Mutating an antibody Fv against a glycogen debranching N-terminal domain-containing protein

The target, a glycogen debranching N-terminal domain-containing protein from Hyphomicrobiales: MSFKVPVGPAQIVIHGGQTILMSKLTGQIDYPSDKGLYFRDTRLLSAWAVYANGEPWDLLNGGAVSYDVARIFLINRAFATEDGAVPAQTLGLVLGRVIDGGMHEDLDITNYGLKPVRFNLEIALRCDFADIFEVEADHIVRRGHIGAR

The starting Fv, numbered sequentially along each chain: VH: DVQLQESGPSLVKPSQTLSLTCSVTGDSVTRYLWSWIRKFPGNRLEYMGFVSSSGKIYYNPSLKSRISITRDTSKNQYYLDLNSVTTEDTATYYCANYTFQYWGQGTLVTVSA VL: DIVLTQSPATLSVTPGNSVSLSCRASQSIYEALHWYQQKSHESPRLLIKYATERLSGIPSRFSGSGSGTDFTLSINSVETEDFGMYFCQQLYQNPFTFGGGTKLEIK

Here is the predicted structure of the unmutated complex.
Amino acid sequence: MSFKVPVGPAQIVIHGGQTILMSKLTGQIDYPSDKGLYFRDTRLLSAWAVYANGEPWDLLNGGAVSYDVARIFLINRAFATEDGAVPAQTLGLVLGRVIDGGMHEDLDITNYGLKPVRFNLEIALRCDFADIFEVEADHIVRRGHIGAR
Amino acid sequence: DVQLQESGPSLVKPSQTLSLTCSVTGDSVTRYLWSWIRKFPGNRLEYMGFVSSSGKIYYNPSLKSRISITRDTSKNQYYLDLNSVTTEDTATYYCANYTFQYWGQGTLVTVSA
Amino acid sequence: DIVLTQSPATLSVTPGNSVSLSCRASQSIYEALHWYQQKSHESPRLLIKYATERLSGIPSRFSGSGSGTDFTLSINSVETEDFGMYFCQQLYQNPFTFGGGTKLEIK
Repeated sequence: MSFKVPVGPAQIVIHGGQTILMSKLTGQIDYPSDKGLYFRDTRLLSAWAVYANGEPWDLLNGGAVSYDVARIFLINRAFATEDGAVPAQTLGLVLGRVIDGGMHEDLDITNYGLKPVRFNLEIALRCDFADIFEVEADHIVRRGHIGAR
Repeated sequence: DVQLQESGPSLVKPSQTLSLTCSVTGDSVTRYLWSWIRKFPGNRLEYMGFVSSSGKIYYNPSLKSRISITRDTSKNQYYLDLNSVTTEDTATYYCANYTFQYWGQGTLVTVSA
Repeated sequence: DIVLTQSPATLSVTPGNSVSLSCRASQSIYEALHWYQQKSHESPRLLIKYATERLSGIPSRFSGSGSGTDFTLSINSVETEDFGMYFCQQLYQNPFTFGGGTKLEIK
């Protein structure tokens, strides 16, 4: 019998200076949650999600490469296009994230299939500038957006 | 959630234009693609065409000279025009979203003198 | 055009028995196949997307299998509300054609 020690929360954390980015292992940031892009005690980015024609991406692998750099490897689910469905596992998406005075993110797409693909890469994001105590209470002050428990 | 509703006349005379409207709530007709499908007597389904987010239009080649699909983003509607109809165009007409999960209720259009 | 051939055209079954419906494509469409149920005076209801993915709210007695050219919709322990027409649709290339349908009726 082998024992598996649980690893801490399933998330990716990178930081630099007074900037911290916390996301799910998929690189996504669901709202509402305590994840996001923080500067000092203020959350700047409270939601971040990527889609291919409305379908989410699946995680292959990913995590922090260093304290300030993350790489996340995603692969597509089957999704519809005007030229027909793109089968699952045809496209790769690599998120490269770097904290350096702010956050830089590169999105690299690779088509492993045999035919050209046209689709919308969609990013949904939300900025609400809540401070960290408001986020931990799962409650946003009404200056920008209201979260209710 | 997404809802689609077809509207238009239920009776059209031969040689006239069949014109239908699909009204969409819960999503924008500017996203992805929006389809028209028809079902003939005898349970045969035919994919007619779509309008997409890029503004690209697709028509089934079997209908290409007679079919027009357009949209009005301010009303969140898209439209089907089928010209020069015959009794063979009698069918139930459906609109459907890009995932084909949401369909309208269907509208029976009869082509008869 | 990609032709989808559904068989049998009519399938008579006693409630409680299990059935399998076939859809065959004239060329490979990978997993780009949807299965629908349509009852009288209703719009098509999407059951299975992309050959195997059952939609939320669809009873677990429905399942899809296959890829490439040969696809199967299985209904385990048919219930009386399952009678009606079943269609497949390919989404691999335009036009997104439908099969001719299988009528599931009470024996």

The effect of each mutation was inferred from a predicted interface, so structures and outcomes alike were computed, not measured.

The first mutant, VL Tyr50Ser in CDR-L2, was a far poorer predicted binder than the starting design. The tyrosine had rested against target Ala78 and Phe79 and hydrogen-bonded to the backbone of Ala80. With serine, the complex could not be modelled reliably. Serine keeps a hydroxyl but is short and has no ring, so it probably left this nonpolar patch uncovered.

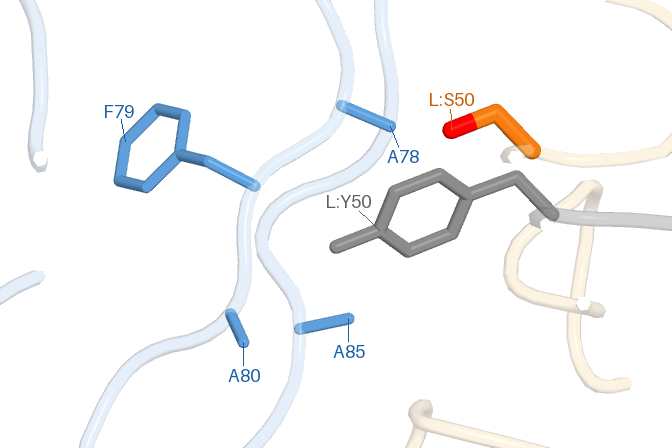
VL Tyr50Ser near target Ala78, Phe79 and Ala80, with the old side chain gray, the new one orange and target residues blue. These views use one predicted model apiece and draw its polar contacts as dashes; the text follows the consensus of the predictions, so the two can differ.

VL Phe96Tyr, in CDR-L3, was predicted to destabilize the complex severely. The phenylalanine had lain against target Gly84, and the mutant gave no dependable binding geometry. Glycine lets a ring come right up to the backbone, which may have left little room for an added hydroxyl.

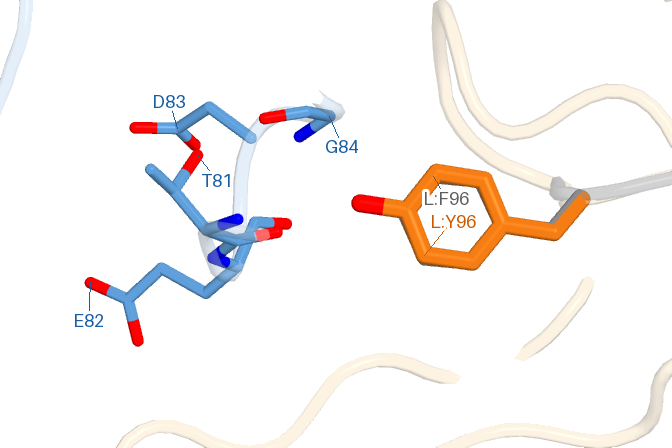
VL Phe96Tyr, overlaid on the earlier design's pose, with target Thr81 to Gly84.

With VL Tyr50Phe, the Fv was predicted to bind more tightly, and this became the best design so far. The ring gave up its hydrogen bond to target Ala80 and packed against Ala78, Phe79 and Ala80 together. Elsewhere, VL Glu31 gained contact with target Ala78, VL Tyr92 lost its packing against target Lys115, and VL Glu53 came near the like-charged target Glu55. Read alongside the serine mutant, this suggested that the ring mattered and the hydroxyl was dispensable.

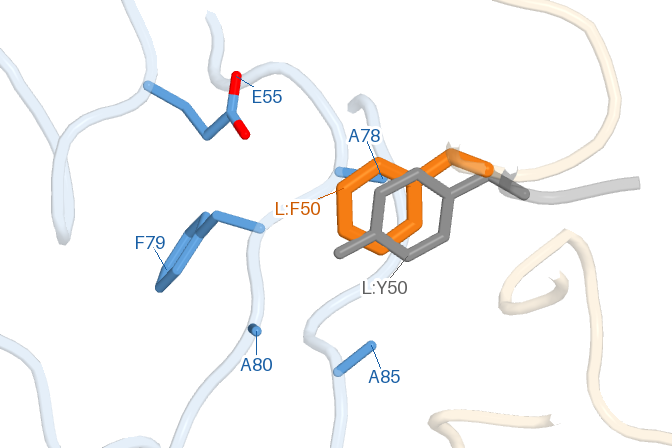
VL Tyr50Phe with target Glu55, Ala78, Phe79 and Ala80.

VL Glu31Trp, in CDR-L1, ranked far worse than the best design so far. The glutamate had packed against target Ala78 and Pro87 while hydrogen-bonding to the backbone of Ala88. The tryptophan mutant could not be placed on the target with confidence. A bulky ring probably could not replace a slender side chain whose tip accepts a backbone hydrogen bond.

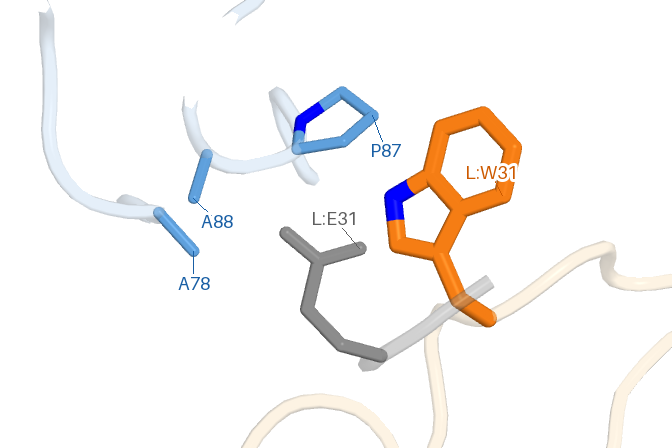
VL Glu31Trp with target Ala78, Pro87 and Ala88.

Predicted binding was essentially unchanged by VL Tyr92Asp in CDR-L3, so the mutation was not kept. Both residues only grazed target Asp83, Gly84 and Ala85. That a small acid could stand in for a large aromatic suggested the tyrosine had been contributing little.

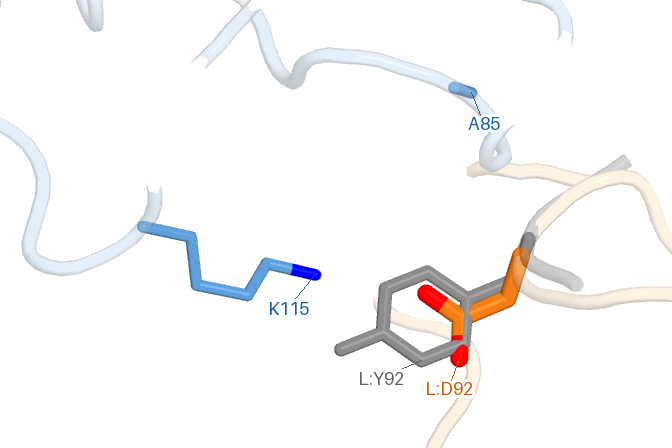
VL Tyr92Asp with target Ala85 and Lys115.

At the same position, VL Tyr92His gave a better predicted binder and joined VL Phe50 in the best design so far. Histidine brushed the same three target residues just as lightly as tyrosine had, so the contacts did not explain the gain.

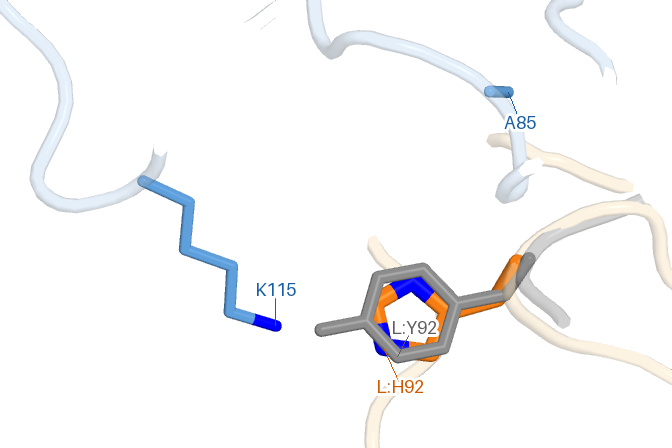
VL Tyr92His with target Ala85 and Lys115.

The VL Thr52Ser mutant, in CDR-L2, ranked about level with the best design so far and was set aside. Neither residue made a consistent contact with the target, which probably explains why losing a methyl group mattered so little.

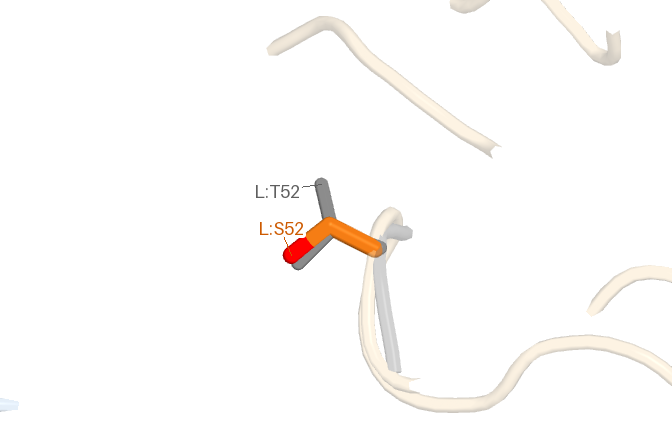
VL Thr52Ser, with no target residue close enough to be drawn.

VL Glu31Tyr was predicted to bind much more weakly. The tyrosine made no lasting target contact, forfeiting the glutamate's packing on Ala78 and Pro87 and its hydrogen bond to Ala88. The neighboring VL Tyr30 also lost its hold on target Pro87. As with tryptophan, an aromatic ring seemed unable to fit where glutamate had, and here the disturbance spread along the loop.

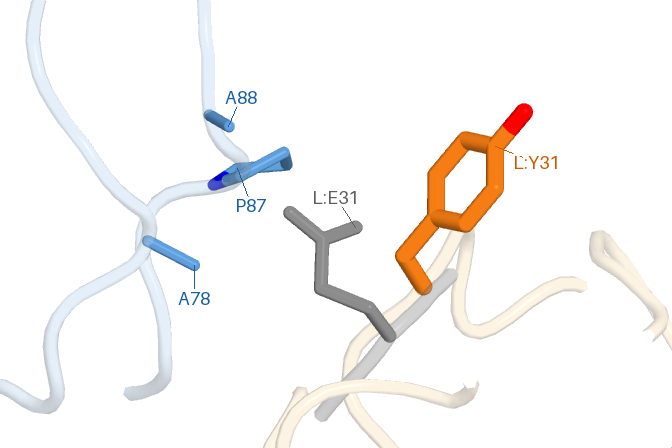
VL Glu31Tyr with target Ala78, Pro87 and Ala88.

VL Phe96Tyr, now made alongside VL Phe50 and His92, again ranked far worse. This time the tyrosine stayed against target Gly84 and added hydrogen bonds to the backbone of Thr81 and Gly84, but VL Tyr30 came away from target Pro87. Accommodating the hydroxyl may have shifted the Fv at the expense of packing elsewhere. New hydrogen bonds did not guarantee a better interface.

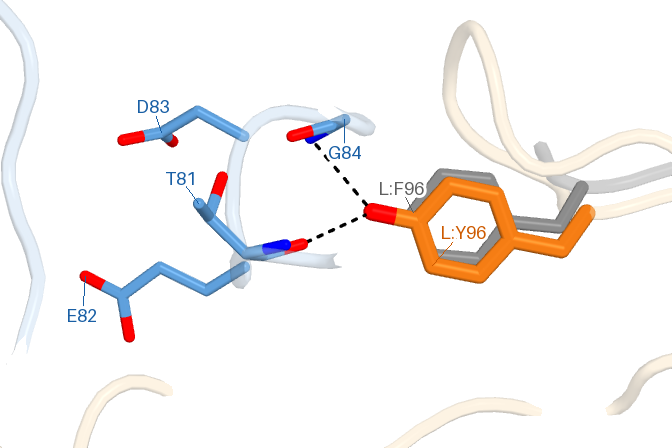
VL Phe96Tyr with target Thr81, Glu82, Asp83 and Gly84.

A much poorer predicted binder came from VL Phe50Arg. The phenylalanine had covered target Ala78, Phe79 and Ala80, and with arginine no trustworthy complex emerged. Although target Glu55 lay nearby, a flexible, charged side chain was probably a poor substitute for a ring on this patch, consistent with the serine result.

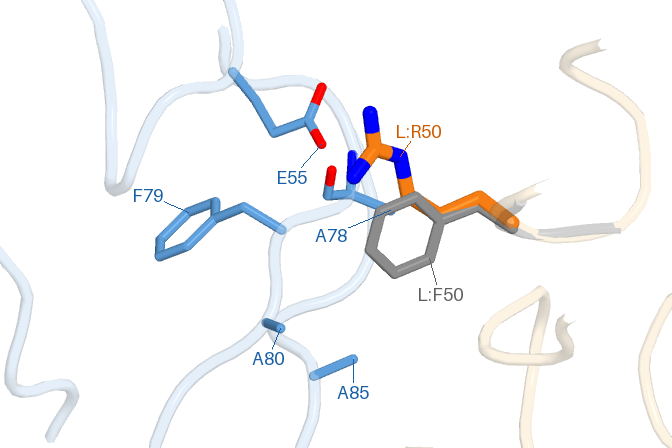
VL Phe50Arg, overlaid on the earlier design's pose, with target Glu55 and Ala78 to Ala80.

The VL Asn94Tyr mutation, in CDR-L3, was predicted to destabilize the complex greatly. Asparagine had hydrogen-bonded to the backbone of target Glu82, whereas the mutant's placement was too uncertain to interpret. Tyrosine carries its polar group much farther out, so it likely could not reproduce that short-range bond.

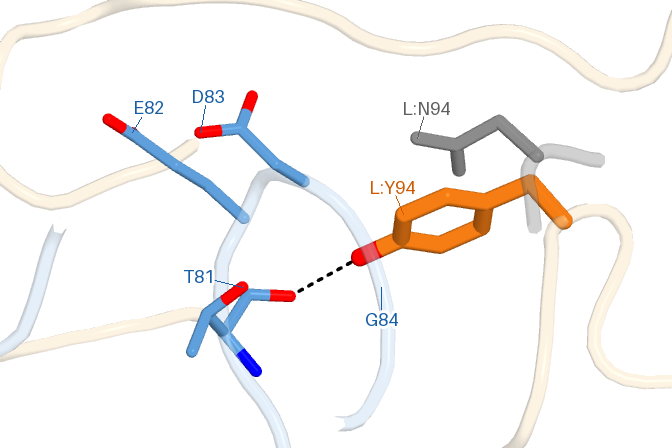
VL Asn94Tyr with target Thr81, Glu82, Asp83 and Gly84.

VL Ala32Tyr, in CDR-L1, made the Fv rank far worse. The alanine had only just reached target Ala85, and the tyrosine mutant had no convincing modelled arrangement. A light contact need not mean spare room: the ring may have crowded the target loop where VL Leu91 made a backbone-to-backbone hydrogen bond with Ala85.

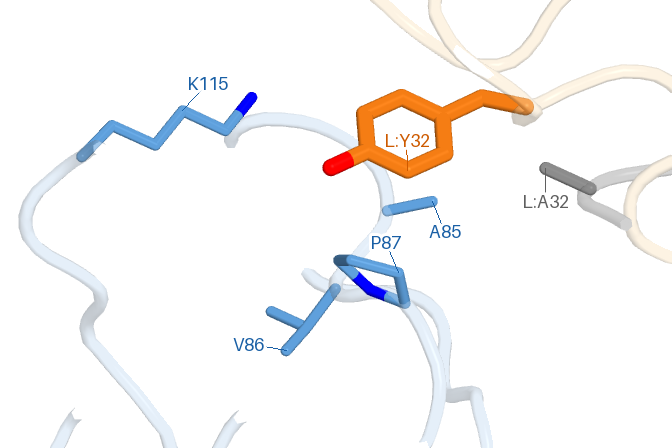
VL Ala32Tyr with target Ala85, Val86, Pro87 and Lys115.

VL Glu53Asp, in CDR-L2, left predicted binding about the same and was not carried forward. The glutamate had sat close to target Glu55, while the shorter aspartate made no regular target contact. Since separating the like charges brought no clear benefit, their repulsion was probably minor.

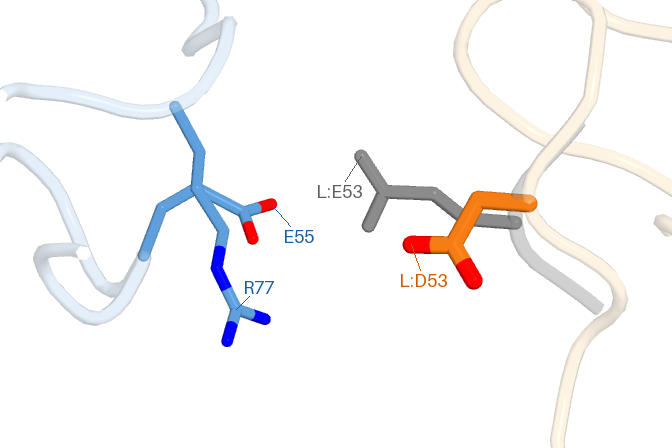
VL Glu53Asp with target Glu55 and Arg77.

VH Leu33Phe, in CDR-H1, was predicted to stabilize the complex and was kept. Leucine had packed against target Glu82 alone, whereas phenylalanine reached Thr81 as well. VH Tyr98 in CDR-H3 also gained packing on target Asn53 and a hydrogen bond to its backbone. In exchange, VH Tyr32 lost packing on target Glu122, while VH Ser54 lost its hydrogen bond to target Glu82 and VH Lys56 its packing there. The broader ring may have seated VH more favorably, though its own contribution could not be separated from these shifts.

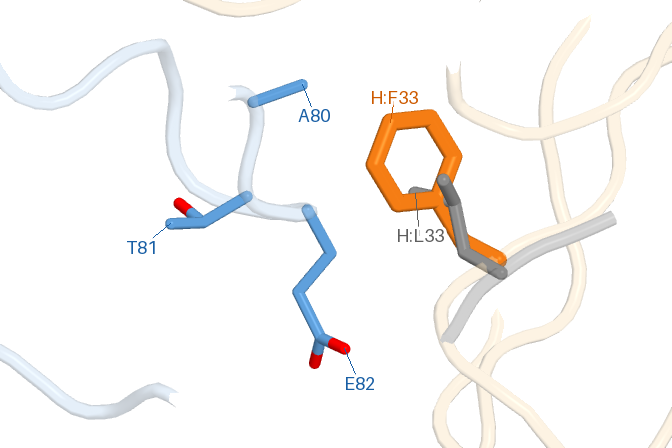
VH Leu33Phe with target Ala80, Thr81 and Glu82.

The best design overall combined VL Tyr50Phe, VL Tyr92His and VH Leu33Phe. It ranked far better than the starting design, and its interface was modelled with confidence.

Its sequence was: VH: DVQLQESGPSLVKPSQTLSLTCSVTGDSVTRYFWSWIRKFPGNRLEYMGFVSSSGKIYYNPSLKSRISITRDTSKNQYYLDLNSVTTEDTATYYCANYTFQYWGQGTLVTVSA VL: DIVLTQSPATLSVTPGNSVSLSCRASQSIYEALHWYQQKSHESPRLLIKFATERLSGIPSRFSGSGSGTDFTLSINSVETEDFGMYFCQQLHQNPFTFGGGTKLEIK

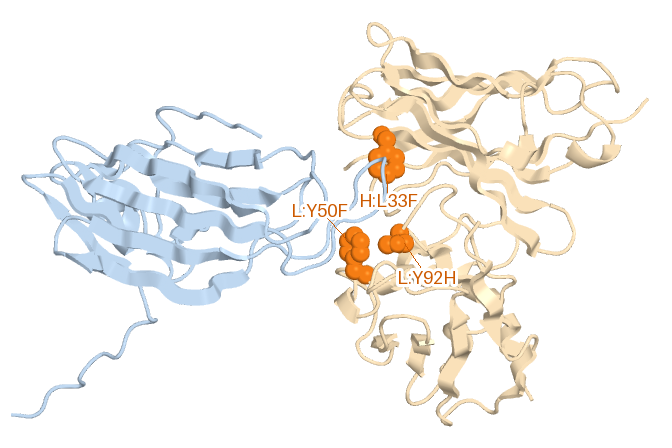
The final complex, with the target pale blue, the Fv pale orange and the side chains that differ from the start as orange spheres.

Against this target, the predictions favored a close fit along the loop from Ala78 to Ala88, with phenylalanine at three places: VL 50 over target Ala78 to Ala80, VL 96 against Gly84, and VH 33 on Thr81 and Glu82. They also favored keeping VL Glu31 and VL Asn94, whose polar tips reached the target backbone at Ala88 and Glu82, and a small residue at VL 32. Histidine was preferred at VL 92 for unclear reasons, while VL 52 and 53 tolerated conservative swaps.

Other modelled contacts were never tested by mutation. VL Tyr30 and Leu91 held target Pro87 and Ala85, VH Phe50 and Ser52 flanked target Glu82, and VH Tyr32 and Tyr98 met target Asn53. Salt bridges joined VH Arg31, VH Lys56 and VL Lys49 to target Glu122, Asp83 and Glu55, respectively.

The predictions argued against trading the ring at VL 50 for a small or charged side chain, adding a hydroxyl at VL 96, or introducing bulky aromatics at VL 31, 32 or 94.